Student: The target is a Bro-N domain-containing protein from Cyanobacteriota, possibly just one domain of it: MLNIVFYPANGELSYSVDVSEEIYQWLAKSEFSKIGKSVLRKMEIDGETEKLFLVKLGKDTRKKFKNFFRDVITQESDQVLTQLGDSPSKQEYQQATYRLKILQELRKCIENQDYLYLQRC

The starting minibinder is: SKEEEELIKLLKTAMAMAKELGDDDIYTLAEVFLLFVSNDKEKEYKERFIEKAIRIAKILIRRLEEEAQ

This is the structural model for those sequences.
Amino acid sequence: MLNIVFYPANGELSYSVDVSEEIYQWLAKSEFSKIGKSVLRKMEIDGETEKLFLVKLGKDTRKKFKNFFRDVITQESDQVLTQLGDSPSKQEYQQATYRLKILQELRKCIENQDYLYLQRC
Amino acid sequence: SKEEEELIKLLKTAMAMAKELGDDDIYTLAEVFLLFVSNDKEKEYKERFIEKAIRIAKILIRRLEEEAQ
Repeated sequence: MLNIVFYPANGELSYSVDVSEEIYQWLAKSEFSKIGKSVLRKMEIDGETEKLFLVKLGKDTRKKFKNFFRDVITQESDQVLTQLGDSPSKQEYQQATYRLKILQELRKCIENQDYLYLQRC
Repeated sequence: SKEEEELIKLLKTAMAMAKELGDDDIYTLAEVFLLFVSNDKEKEYKERFIEKAIRIAKILIRRLEEEAQ
């Protein structure tokens, strides 16, 4: 299980979105990996200083991430509509929406102004 | 369009019902479909998407009604 982590201001709790290796590699090969600049930065975490490679979520960078996730979520929604039949079981429904739920969680984190940095490793 | 307006109403209804019932899966799917309707970059897909999405939104509402019983 791989992670994309969102960091707020110093001393505040980070939020980790768990993604499958498949989704992580897909993101790494997409425009997601090209948005912003991953720079080594010092962060205070649990009273200790950590050096992390982070992308700063400035206004323009956040806008680019928002547009990326809206586009890929739209594309994934069309695929989900194609996969779902007239009477899907609960499991079929959950499996067809798995990727959408992760992408939506990431989009919501991007739109949360409390998060100032993104770690995509 | 009138189909777009119908879809928006269905999705908002599904979201409200899903929130009341604690169904995070249906809430997320309805929320995502609303995002698509607002996305200008998908104009050429929009008509086909709306027709399919109305069908699914009605299925989601029916399922939520069953959950409420």

Where do they meet?

Tutor: The binder's second and third helices lie against a helix–loop–helix stretch of the target, where V80, L81, Y93 and L100 offer nonpolar surface among charged residues such as D78, D86 and K101. Here, residues numbered 70 or higher are the target's, and lower numbers are the binder's. All structures and outcomes are computational predictions, with no experimental measurements behind them.

Student: Each trial is compared with the best design so far, the reference. How does V32→S fare against the start?

Tutor: It scores far above it and becomes the reference. On the second helix, valine rests against I73, L100 and Q104. Serine keeps the L100 contact and hydrogen-bonds to Q104, with a backbone hydrogen bond to S77 as well. Next door, E31 trades its hydrogen bond to Q104 for a salt bridge with R107. A small polar group seems to suit this partly polar spot.

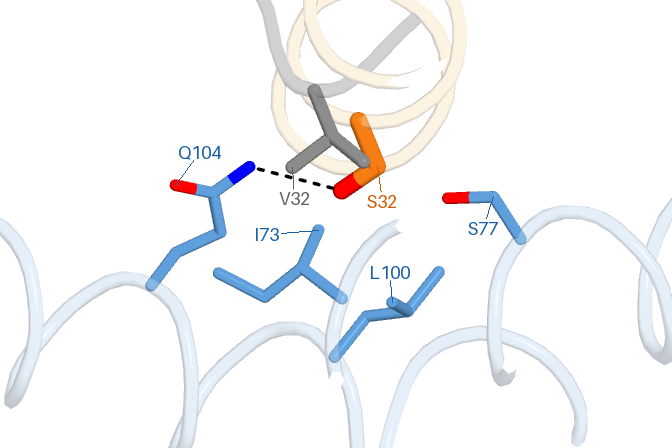
V32→S beside I73, S77, L100 and Q104, with the old side chain gray, the new one orange and target residues blue. Here and below, any dashes link polar atoms that lie close in one sampled model; the text goes by what most predictions agree on, which may be fewer bonds.

Student: What about L29→F, a turn earlier?

Tutor: That is predicted to be very harmful. Phenylalanine keeps leucine's contacts with V80, Y93 and T97 and reaches L84, but K52 and I56 come away from L81, and I59 from D86. The ring may crowd the third helix out of position.

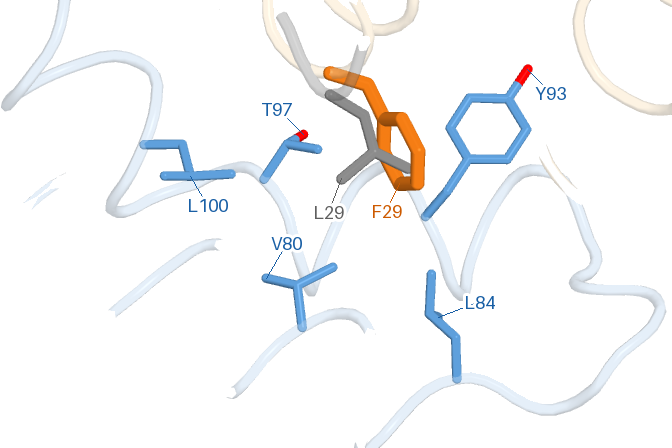
L29→F among target V80, L84, Y93 and T97.

Student: And L35→D?

Tutor: It scores below the reference. Leucine covers R70 and I73, whereas aspartate pairs with R107 but sits near the negative E111, and the pose shifts. Lost packing and repulsion probably outweigh the salt bridge.

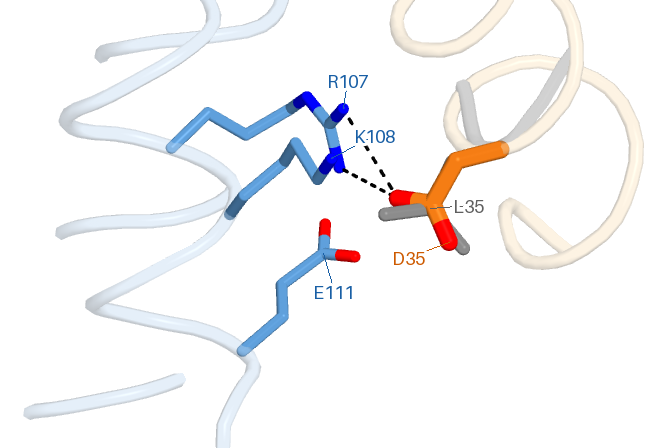
L35→D near target R107, K108 and E111, with the old binder laid onto the new pose.

Student: On the third helix, what does R63→L do?

Tutor: It is predicted to be harmless, but brings no gain, so arginine stays. Leucine still touches Y93, and the lost hydrogen bond to the P88 backbone appears dispensable.

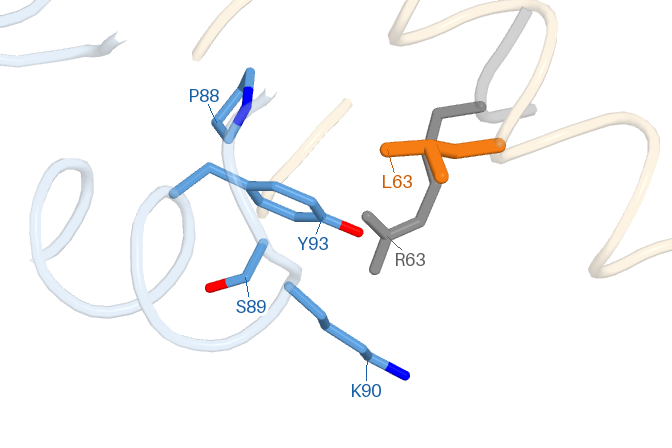
R63→L beside target P88 and Y93.

Student: How about F33→I, on the second helix?

Tutor: The binder is less likely to bind, by the model. Phenylalanine spans S77 and L81, while isoleucine reaches only L81, and nearby packing thins. Hydrophobicity without the ring's reach seems insufficient.

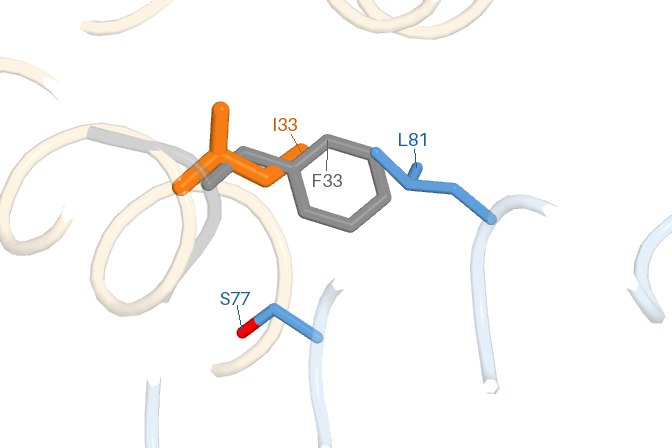
F33→I against target S77 and L81.

Student: What happens with T28→F?

Tutor: It is computed to be strongly unfavorable. Threonine sits against L100 and K101. The ring exchanges L100 for Q104, while D25 loses its hydrogen bond to T97 and L29 leaves V80. The extra bulk may unsettle this part of the helix.

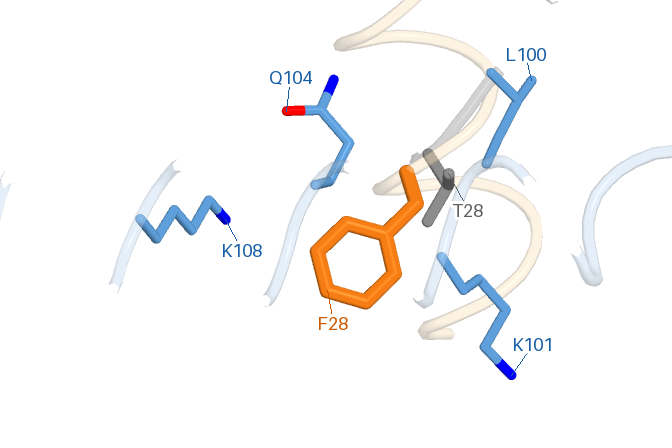
T28→F near target L100, K101 and Q104.

Student: And L29→V?

Tutor: This scores below the reference. Where leucine nestles against V80, Y93 and T97, valine only grazes V80, L84 and T97. It is probably too short to fill the space.

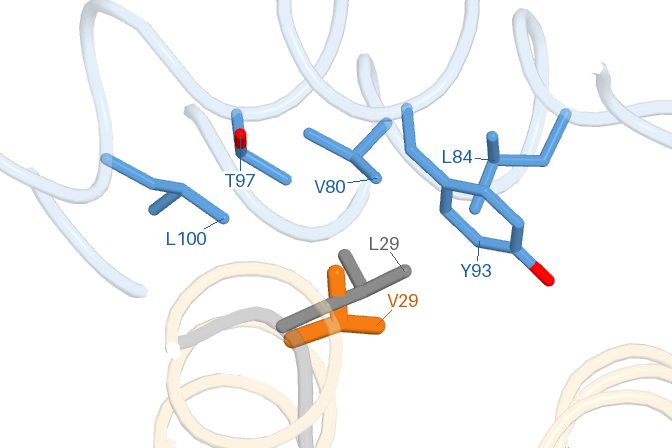
L29→V among target V80, L84, Y93 and T97.

Student: What does D25→F give?

Tutor: The edit is predicted to be harmful. Aspartate hydrogen-bonds to T97 and forms a salt bridge with K101. Phenylalanine still touches Q94 and K101 but can make neither polar interaction, which likely explains the cost.

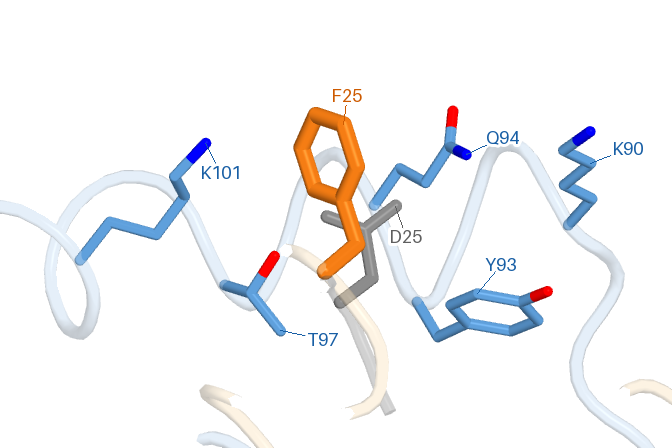
D25→F beside target Q94, T97 and K101.

Student: Back on the third helix, how does I59→V do?

Tutor: It scores about level, and the reference stands. Isoleucine leans on D86 in the target's loop, which valine only brushes, so that packing seems to matter little.

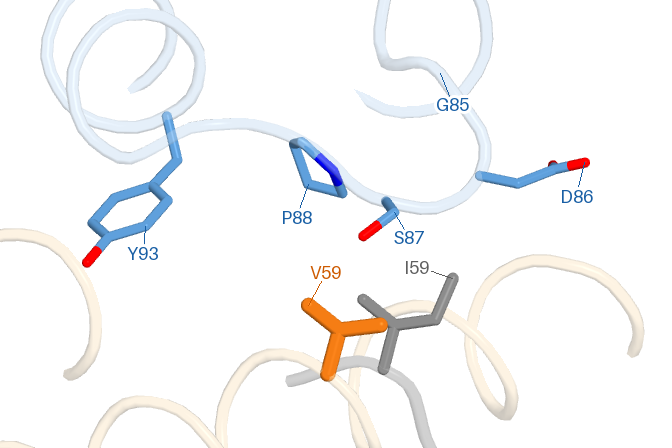
I59→V beside target D86, S87 and P88.

Student: And I56→Q?

Tutor: It is predicted to be helpful and joins S32 in the reference. Glutamine preserves isoleucine's contacts with L81 and L84, and adds hydrogen bonds to Y93 and the G85 backbone. Its methylene groups can pack while its amide reaches polar partners, a plausible match for the spot where the target's helix meets its loop.

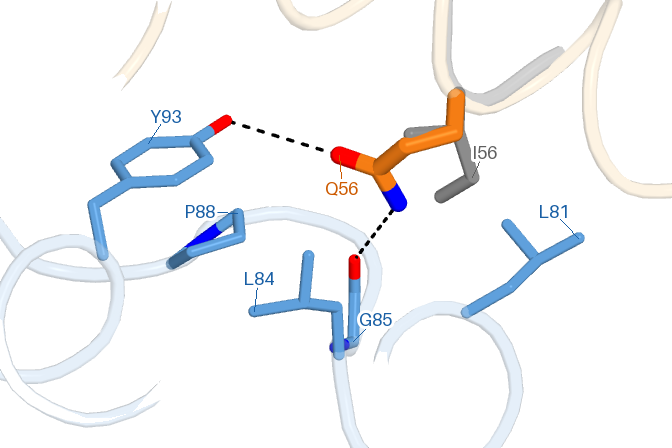
I56→Q among target L81, L84, G85 and Y93.

Student: What about Y45→L, earlier in that helix?

Tutor: That is computed to be neutral and is not carried forward. Tyrosine touches and hydrogen-bonds to D78, while leucine finds no lasting partner. The contacts don't explain why the loss is tolerated.

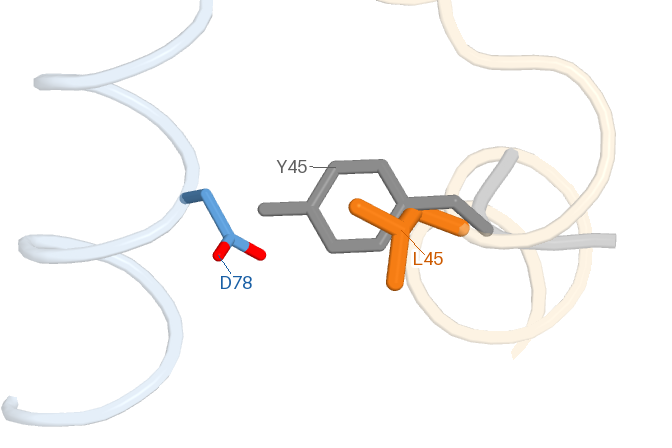
Y45→L near target D78.

Student: How does F36→A fare, on the second helix?

Tutor: By the model, this design is more likely to bind, and it becomes the reference, retaining S32 and Q56. Both side chains touch T74, and the backbone hydrogen bond between S32 and S77 disappears, so the contacts offer no clear reason. Perhaps a methyl group simply fits more easily than a ring.

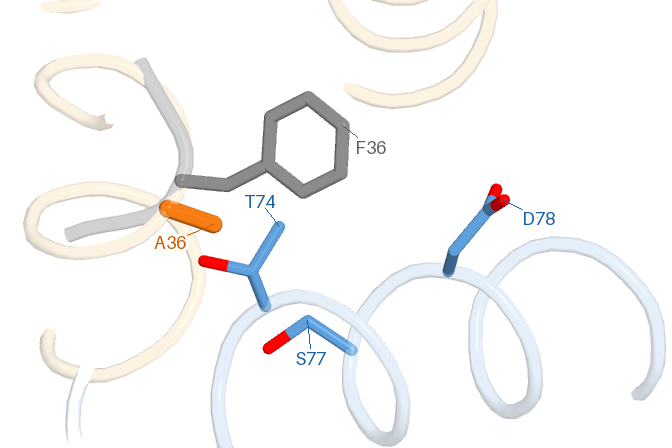
F36→A beside target T74, S77 and D78.

Student: And R55→K?

Tutor: It scores about the same, so arginine remains. Lysine keeps the positive charge but makes no persistent contact, suggesting that arginine's salt bridge to D86 contributes little.

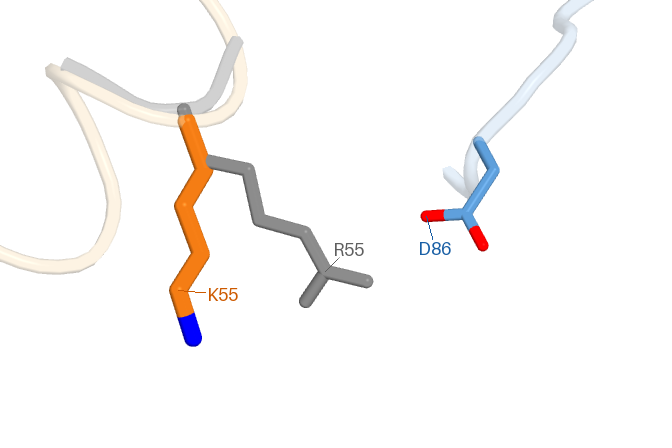
R55→K near target D86.

Student: What comes of D24→F?

Tutor: It is predicted to be harmless, leaving the reference unchanged. Either residue only skims K101, so this second-helix position seems peripheral.

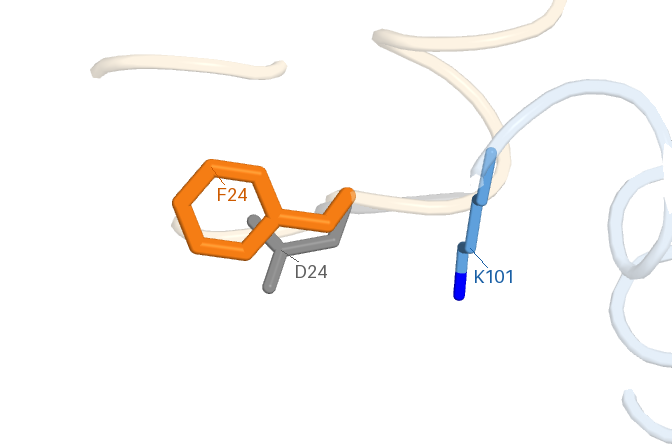
D24→F near target K101.

Student: How about L60→F, on the third helix?

Tutor: The edit is computed to be neutral and is not kept. Both residues lie against Y93. The hydrogen bonds from Y45 to D78 and from Q56 to Y93 drop out, with no evident net cost.

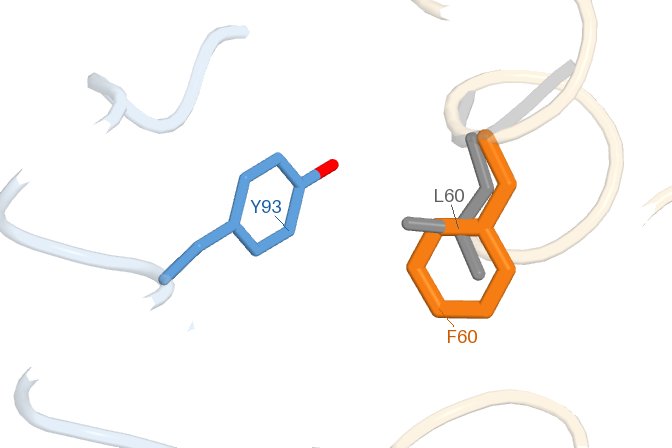
L60→F against target Y93.

Student: And L29→G?

Tutor: That is computed to be unfavorable. Leucine presses against Y93 and T97, which glycine hardly reaches, and the hydrogen bonds from D25 to T97 and from Q56 to Y93 vanish. Despite new contacts elsewhere, glycine probably leaves a gap, and it may also loosen the helix.

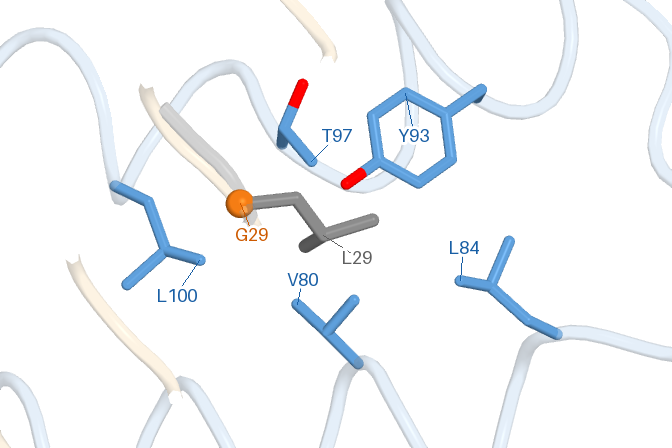
L29→G among target V80, L84, Y93 and T97.

Student: Which design is best overall?

Tutor: The one carrying V32→S + I56→Q + F36→A, which scores far above the start and has a confidently predicted interface: SKEEEELIKLLKTAMAMAKELGDDDIYTLAESFLLAVSNDKEKEYKERFIEKAIRQAKILIRRLEEEAQ

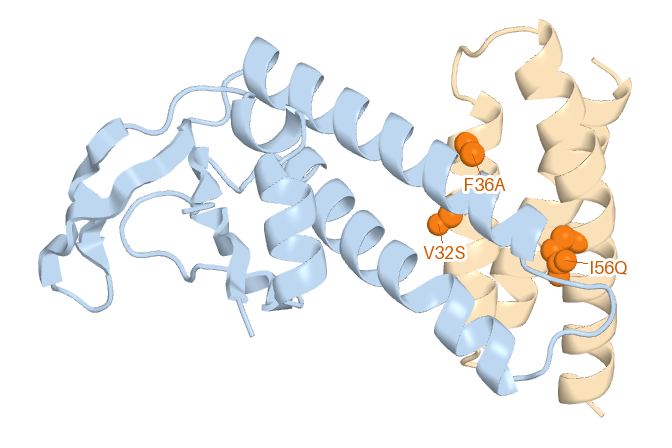
The final complex, with the target pale blue, the binder pale orange, and the side chains from V32→S + I56→Q + F36→A as orange spheres.

Student: So what does this target want from a binder?

Tutor: The predictions favor a closely fitted second helix. Leucine at 29, against Y93 and T97, scores above both the larger and the smaller replacements tried, and phenylalanine at 33 spans S77 and L81. Around them, the model prefers aspartate at 25 for T97 and K101, compact threonine at 28, small polar serine at 32 for Q104, nonpolar leucine at 35, and small alanine at 36 facing T74.

On the third helix, it favors glutamine at 56, which combines packing with hydrogen bonding. Positions 45, 55, 59, 60 and 63, like 24 on the second helix, each tolerate the one substitution tried.

The predictions argue against phenylalanine at 25, 28, 29 or 36, against shrinking 29 or 33, and against aspartate at 35, close to the target's E111.